# Designing a minibinder against a nucleotidyl transferase domain protein

The target is a polymerase nucleotidyl transferase domain-containing protein from Gammaproteobacteria. Its site combines helices rich in nonpolar side chains with loops that offer backbone and polar groups.

Target sequence: MDQAALAKRIGEVLREVPGVGSAFLGGSHGRDEADPYSDVDVYVVVANADDVSDVLTRVSQVLQRIAPILFSKTLPNARTINCITDDWLRFDLTVVNGFELAFLTGGKVKPLFDELGLSEPLSKAKPSPSQPTPEALLDIVNEFIRVLGLSVVVQGRNVTS

The binder is a helical miniprotein of 63 residues.

Starting sequence: SNRELLLLRFELAVRLGFEEMVEVVEAGRKGFSSVEDALDYIEDKGYPDVPDVIERIRRVLRQ

Folding the sequences together gives this model.
Amino acid sequence: MDQAALAKRIGEVLREVPGVGSAFLGGSHGRDEADPYSDVDVYVVVANADDVSDVLTRVSQVLQRIAPILFSKTLPNARTINCITDDWLRFDLTVVNGFELAFLTGGKVKPLFDELGLSEPLSKAKPSPSQPTPEALLDIVNEFIRVLGLSVVVQGRNVTS
Amino acid sequence: SNRELLLLRFELAVRLGFEEMVEVVEAGRKGFSSVEDALDYIEDKGYPDVPDVIERIRRVLRQ
């Protein structure tokens, strides 16, 4: 299996995982700088930010559907699963919300699928010189939403999708 | 719609950037009394690339 076939298969499997709304290639593949030695870095985007832990668990349970796995490890950050296939392809699955995706990658991503509709806004992402931790980023984003009162529509009587 | 507003929140944050979000959050702790005040603050600061997103948010809020 080559990197392109692996990425396609990752997308096919992740599309079926409950709670996953989008998936994007990041890293060198997201920047169109990949070579034959590049890892396949995938961002798994949750439909609901509260579901990160549950989605991570579900993703860890489906790794063998992607490929025969020689080695896998969930990193201490409780967000990333490092994987090596039995033919020595390296891939990472990192579970994030859409804001984390934008600020961790600077919008330099390539969609595998995008049911959340993030591709167009991400194409307009502004480069940031700071690199906040995922926790610090989440705190600022939640405060941004709260201060703007933009979540009032979600909390109101017309909470429909 | 709720989905449209969620995507507009996302787009505003992405176009502002992290440092600019911090500035808005800090200003909001001190003085925003409404969403309209917050949008006016952002607009008056002159951040690049946000005026059309602000207007789309205003349009949704008027529905």
């Amino acid at each position: 299996m080559d990197q392109a076939a692996l990425a396609k298969r990752i997308g096919e499997v992740l599309r079926e995982v409950p709670g996953v709304g989008s998936a994007f290639l990041g890293g060198s593949h997201g920047r169109d700088e990949a070579d034959p030695y590049s890892d396949v870095d995938v961002y798994v985007v949750v439909a609901n930010a509260d579901d990160v832990s549950d989605v991570l668990t579900r993703v860890s349970q489906v790794l063998q559907r992607i490929a025969p796995i020689l080695f896998s490890k969930t990193l201490p950050n409780a967000r990333t699963i490092n994987c090596i296939t039995d033919d020595w392809l390296r891939f990472d699955l990192t579970v994030v919300n859409g804001f984390e995706l934008a600020f961790l990658t600077g919008g330099k991503v390539k969609p595998l699928f995008d049911e959340l509709g993030l591709s167009e806004p991400l194409s307009k992402a502004k480069p940031s010189p700071s690199q906040p931790t995922p926790e610090a980023l989440l705190d600022i984003v939640n405060e941004f939403i709260r201060v703007l009162g933009l979540s009032v529509v979600v909390q109101g009587r017309n909470v429909t999708s | 719609s709720n989905r449209e507003l969620l995507l507009l929140r996302f787009e505003l944050a992405v176009r502002l950037g992290f440092e600019e979000m911090v500035e808005v959050v800090e200003a909001g702790r001190k003085g925003f009394s409404s969403v309209e005040d917050a949008l006016d603050y952002i607009e008056d600061k002159g951040y690049p690339d946000v005026p059309d997103v602000i207007e789309r948010i205003r349009r949704v809020l008027r529905q």

All structures and binding outcomes here are computational estimates, and none has been measured. Each mutant is made from the best design so far, called the reference, and compared with it.

## 1. L6W/R9V

In the binder's first helix, Leu6 has no stable target contact, while Arg9 rests against target Ile145. Should L6W/R9V be adopted, the target is predicted to be held more tightly.

Trp6 reaches target Phe99, Leu118, Val154, Asn158 and Val159, whereas Val9 only grazes target Phe144, Ile145 and Leu150. The indole plausibly fills space that leucine cannot, although neither mutation is tested alone. Both enter the reference.

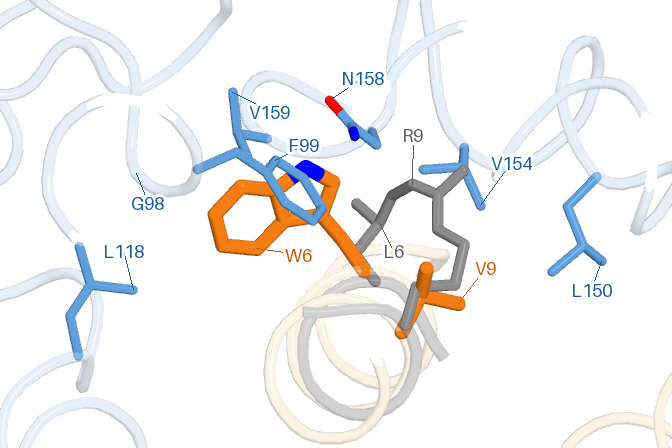
L6W/R9V near target Phe99, Leu118 and Val154, with old side chains gray, new ones orange and target residues blue. Only one of the repeated predictions is pictured each time, with dashes for its possible hydrogen bonds; only those that persist from model to model count as bonds in the text.

## 2. F18Y/M21F

In the binder's second helix, Phe18 contacts target Pro132, Leu137 and Ile140, and Met21 contacts target Phe103, Ile140, Val141 and Phe144. For this mutant, predicted affinity falls relative to the reference.

Tyr18 trades target Ile140 for Phe103 and Ser130. Phe21 adds target Phe99, but binder Leu12 and Leu16 lose target Phe144. The bulkier pair may disturb a closely fitted hydrophobic patch.

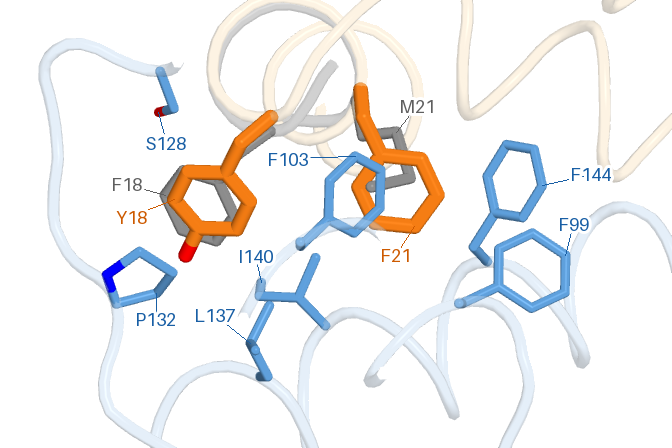
F18Y/M21F among target Phe103, Pro132, Leu137, Ile140 and Phe144.

## 3. V35S

Val35, in the binder's third helix, lies against target Gly149 and Leu150. Benchmarked against the reference, V35S ranks higher for predicted binding.

Ser35 hydrogen-bonds to the backbone of target Leu148. Carbonyls at the end of a helix often lack partners, so a small hydroxyl donor probably suits this spot. The mutation is carried forward.

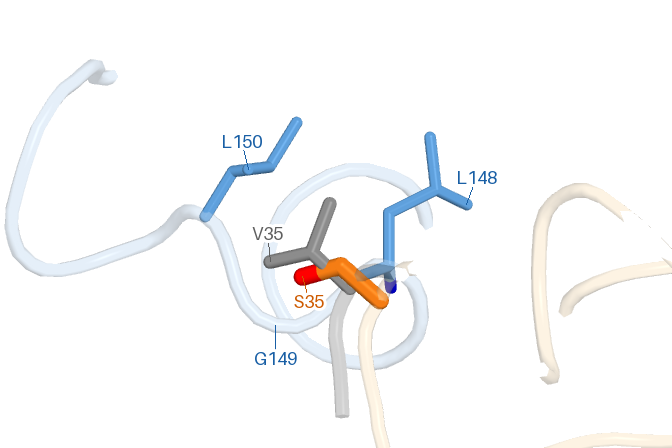
V35S beside target Leu148, Gly149 and Leu150.

## 4. R3Q

Arg3, early in the binder's first helix, hydrogen-bonds to the backbone of target Glu115 and Leu116 and contacts target Thr160 and Ser161. For this binder, R3Q is predicted to hinder binding.

Gln3 merely brushes target Val159. Shorter and uncharged, glutamine apparently cannot bridge the two target loops as arginine does.

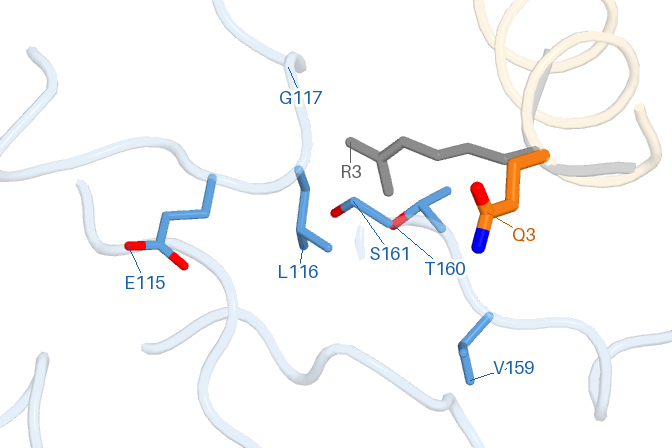
R3Q with target Glu115, Leu116, Val159, Thr160 and Ser161.

## 5. A38I

Ala38, in the binder's third helix, sits against target Leu148. Relative to the reference, A38I makes the design a much poorer predicted binder.

Ile38 still touches that leucine, but binder Phe32 loses target Val147 and binder Leu61 loses target Leu150. A branched side chain may wedge apart surfaces that a methyl group allows to meet.

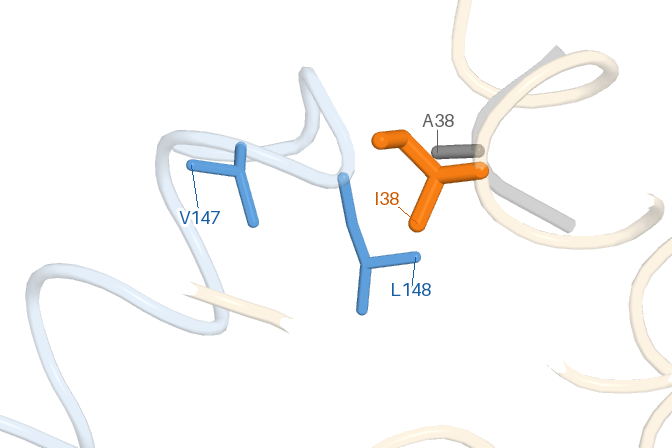
A38I next to target Val147 and Leu148.

## 6. R29K

Arg29, in the binder's second helix, makes only glancing contact with target Val147. Placed in the reference, R29K leaves predicted binding about where it was.

Lys29 has no persistent target partner. The swap preserves charge at a lightly engaged position, which may explain the tolerance. The reference keeps arginine.

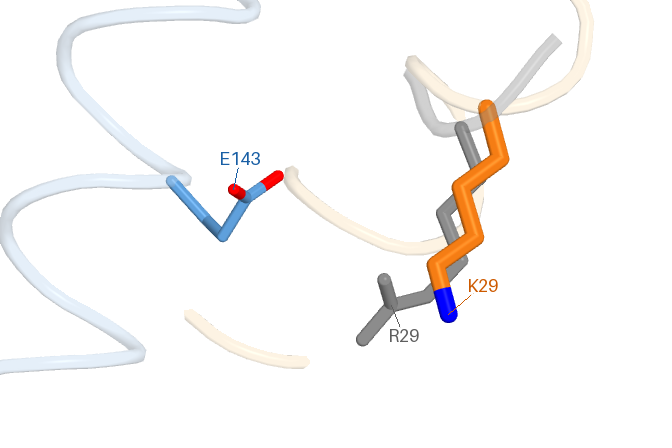
R29K near target Glu143.

## 7. V25F

Val25, in the binder's second helix, nestles against target Glu143 and Phe144. With V25F adopted, the target is expected to be held far more weakly.

Phe25 touches target Ile140 and Glu143 but no longer Phe144, and the binder's first helix also loses contacts. The ring is probably too large for the space valine occupies.

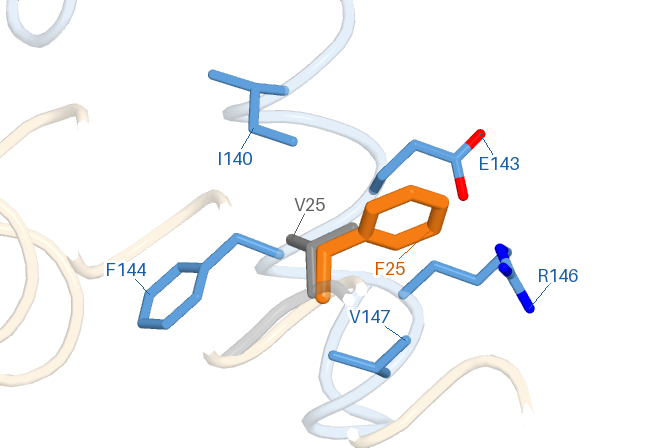
V25F with target Ile140, Glu143 and Phe144.

## 8. F32Q

Phe32, in a binder loop, covers target Val147. For the F32Q mutant, computed affinity drops below that of the reference.

Gln32 scarcely reaches that valine. Binder Ala38 and Leu39 gain contacts with target Val147 and Leu148, respectively, but these seemingly do not make up for replacing a hydrophobic ring with a polar amide.

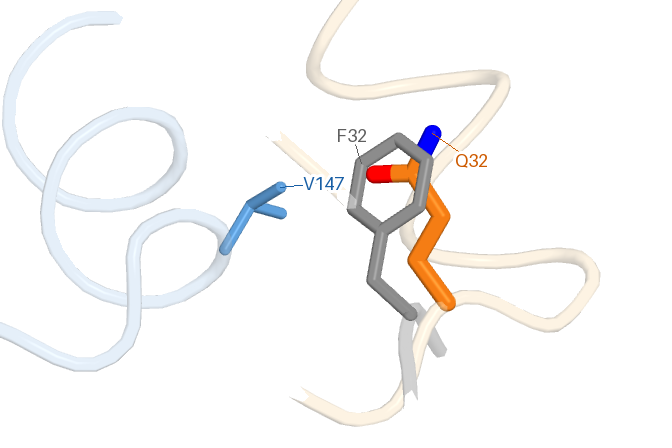
F32Q beside target Val147.

## 9. N2A/W6V

Binder Asn2 hydrogen-bonds to the backbone of target Val153. Further along the first helix, binder Trp6 supplements its packing with hydrogen bonds to the backbone of target Gln155 and Asn158. Against the reference, N2A/W6V ranks lower for modelled binding.

Neither new residue holds a lasting target contact. This fits a need for a large side chain at position 6, though the loss of Asn2 may also contribute.

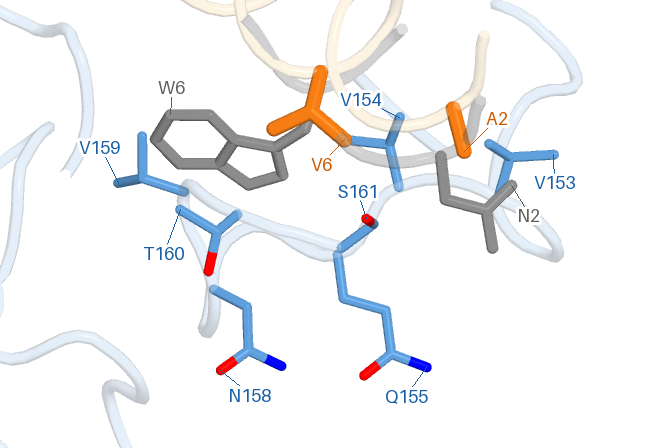
N2A/W6V near target Val153, Val154, Gln155 and Asn158.

## 10. E20Y

Glu20, in the binder's second helix, lightly touches target Lys126. For this binder, E20Y is predicted to be roughly neutral.

Tyr20 finds no regular partner. Binder Val14 and Leu16 lose backbone hydrogen bonds to target Lys126, while binder Asp49 gains a salt bridge to it, so the changes may cancel. The mutation is not retained.

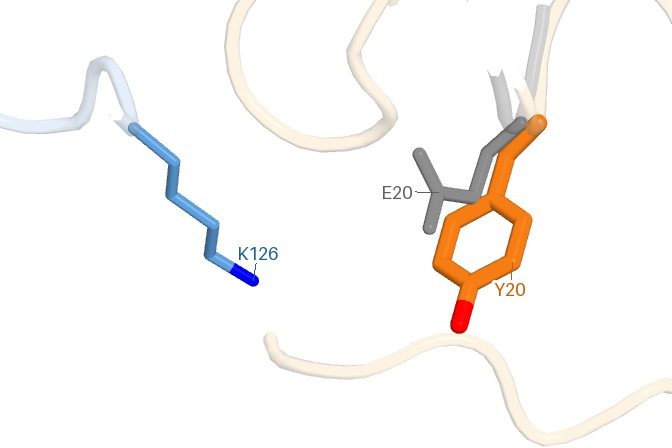
E20Y near target Lys126.

## 11. G17Y

Gly17, in the loop joining the binder's first two helices, skims target Phe103 and Lys126. Compared with the reference, G17Y yields a far poorer binder in the predictions.

Tyr17 lies along target Lys126 through Pro129, yet binder Trp6 loses its hydrogen bonds to target Gln155 and Asn158. Glycine may permit a turn that seats the whole first helix.

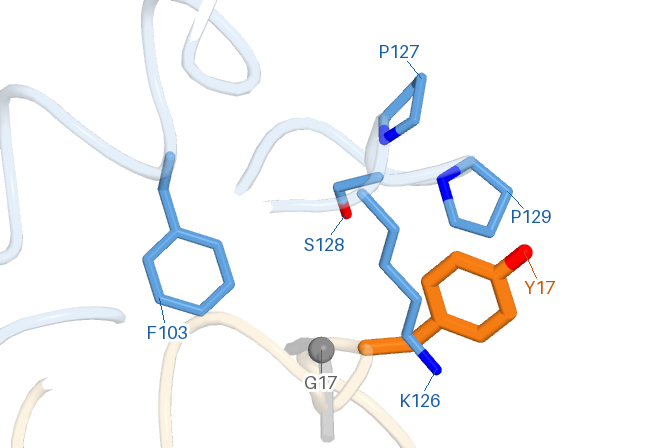
G17Y alongside target Lys126, Pro127, Ser128 and Pro129.

## 12. L5F/V22Y

Binder Leu5, in the first helix, contacts target Val154, and binder Val22, in the second, contacts target Ile140. Introduced into the reference, L5F/V22Y shifts predicted binding unfavorably.

Tyr22 keeps the same partner, but Phe5 moves to target Leu148, Gly149 and Val152, and binder Trp6 loses target Phe99. The first helix may be repositioned, though the effects of the two mutations cannot be separated.

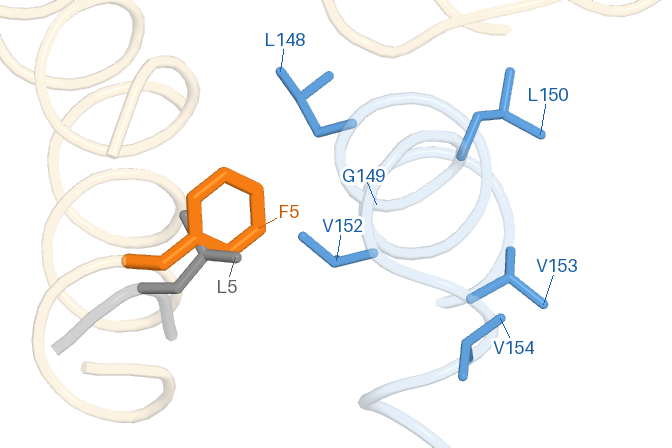
L5F with target Leu148, Gly149, Val152 and Val154.

## 13. L39F

Leu39, in the binder's third helix, only just reaches target Leu148. Should L39F be adopted, a tighter hold on the target is predicted.

Phe39 settles against that leucine, suggesting that the larger ring closes a hydrophobic gap. The gain comes despite binder Arg29 approaching the similarly charged target Arg146. This mutant becomes the reference.

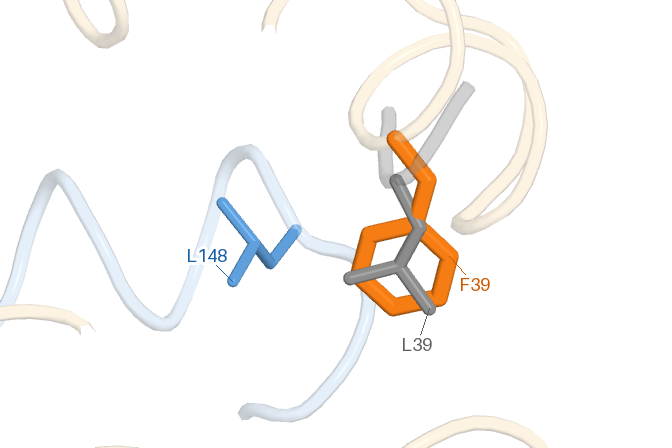
L39F beside target Leu148.

## 14. L5W

Binder Leu5 still rests on target Val154. For the L5W mutant, modelled affinity declines relative to the reference.

Trp5 instead meets target Ile145, Leu148 and Gly149. Binder Arg3 loses packing against target Thr160 and Ser161, and binder Trp6 loses target Leu118. Both aromatics tried here change partners, apparently at their neighbors' expense.

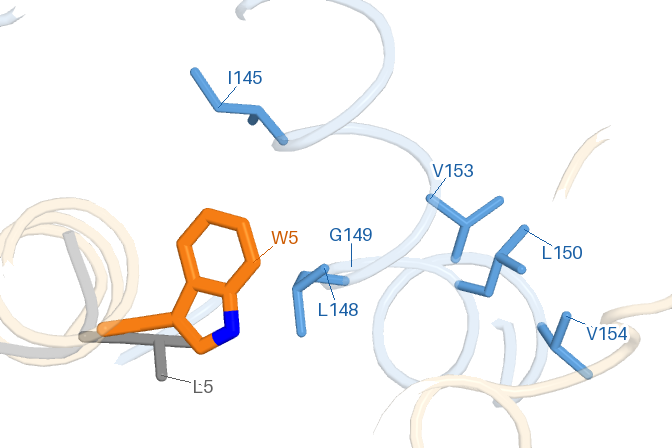
L5W among target Ile145, Leu148, Gly149 and Val154.

## 15. R15K/S35I

Binder Arg15, in the first helix, lies against the like-charged target Lys124, while binder Ser35 bonds to the backbone of target Leu148. Set against the reference, R15K/S35I ranks lower for computed binding.

Lys15 still touches target Lys124. Ile35 contacts target Leu150 but cannot make serine's hydrogen bond. That loss is a plausible cause, consistent with V35S, although R15K is not tested alone.

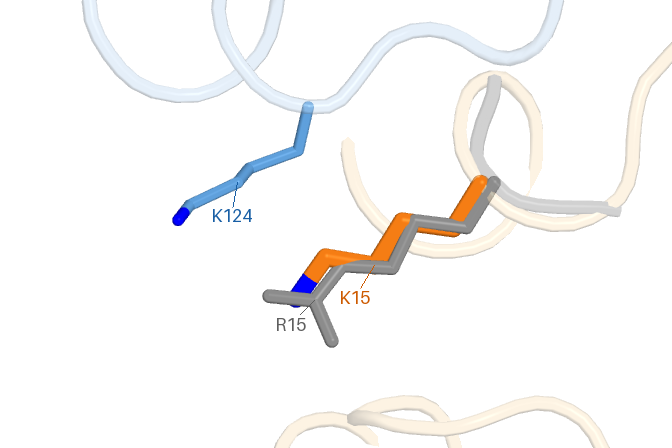
R15K next to target Lys124.

## 16. E11L

Glu11, in the binder's first helix, touches target Pro121 and forms a salt bridge with target Lys124. In this binder, E11L is expected to hinder binding.

Leu11 contacts both residues but carries no charge. Nonpolar packing seems an inadequate substitute for the ion pair.

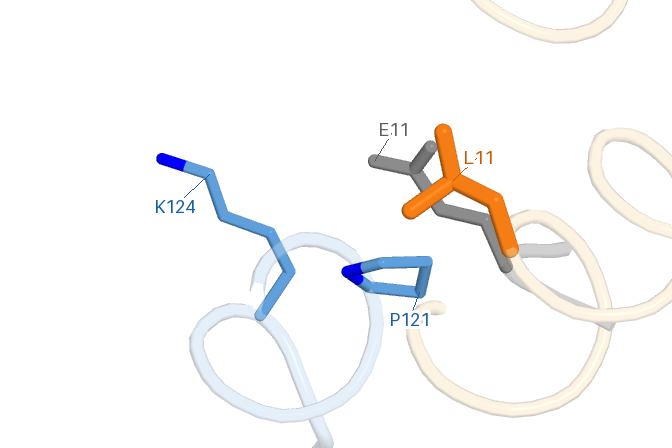
E11L with target Pro121 and Lys124.

## 17. V25Q

Binder Val25 contacts target Glu143 and Phe144, as before. Relative to the reference, V25Q makes the design a much weaker predicted binder.

Gln25 retains only target Glu143, and binder Phe39 loses target Leu148. Both glutamine and phenylalanine forfeit target Phe144, suggesting that this position needs a compact nonpolar side chain.

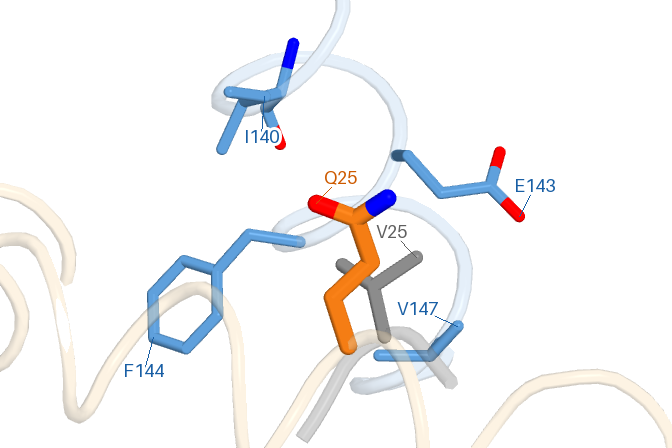
V25Q near target Ile140, Glu143, Phe144 and Val147.

## What the target wants from a binder

The best design is mutant 13, which carries L6W/R9V/V35S/L39F. It is predicted to bind far better than the starting design, and its interface is modelled with confidence.

Final sequence: SNRELWLLVFELAVRLGFEEMVEVVEAGRKGFSSSEDAFDYIEDKGYPDVPDVIERIRRVLRQ

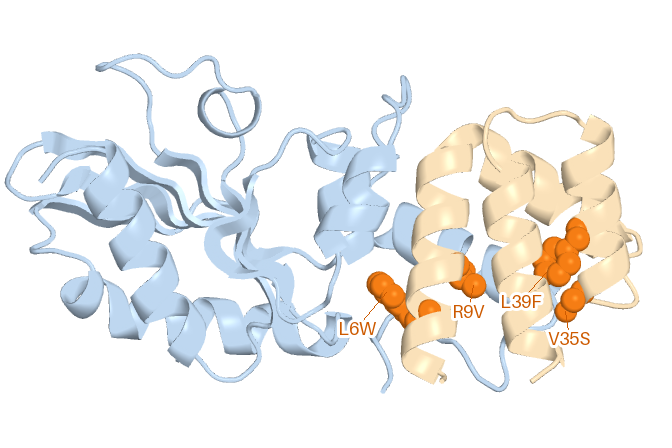
The final complex, with the target pale blue, the binder pale orange and side chains that differ from the start as orange spheres.

On the binder's first helix, the predictions favor tryptophan at position 6, introduced together with Val9, which joins binder Phe10 against target Phe99 and Leu118. They also favor Arg3 for bonding to the target backbone, Leu5 against target Val154, and an acidic residue at position 11 opposite target Lys124.

Along the second helix, they favor keeping binder Phe18, Met21 and the compact Val25 on the hydrophobic surface around target Ile140 and Phe144, with glycine in the preceding turn. Around target Val147 and Leu148, the preferred binder residues are aromatic at 32 and 39, a small hydrogen-bond donor at 35, and alanine at 38. Binder positions 20 and 29 tolerate the substitutions tried.

The predictions argue most strongly against larger side chains at binder positions 17, 25 and 38. They also disfavor aromatics at position 5 and mutations that remove the polar interactions of Arg3, Glu11 or Ser35. Added bulk appears useful where it fills a gap and leaves neighboring contacts intact.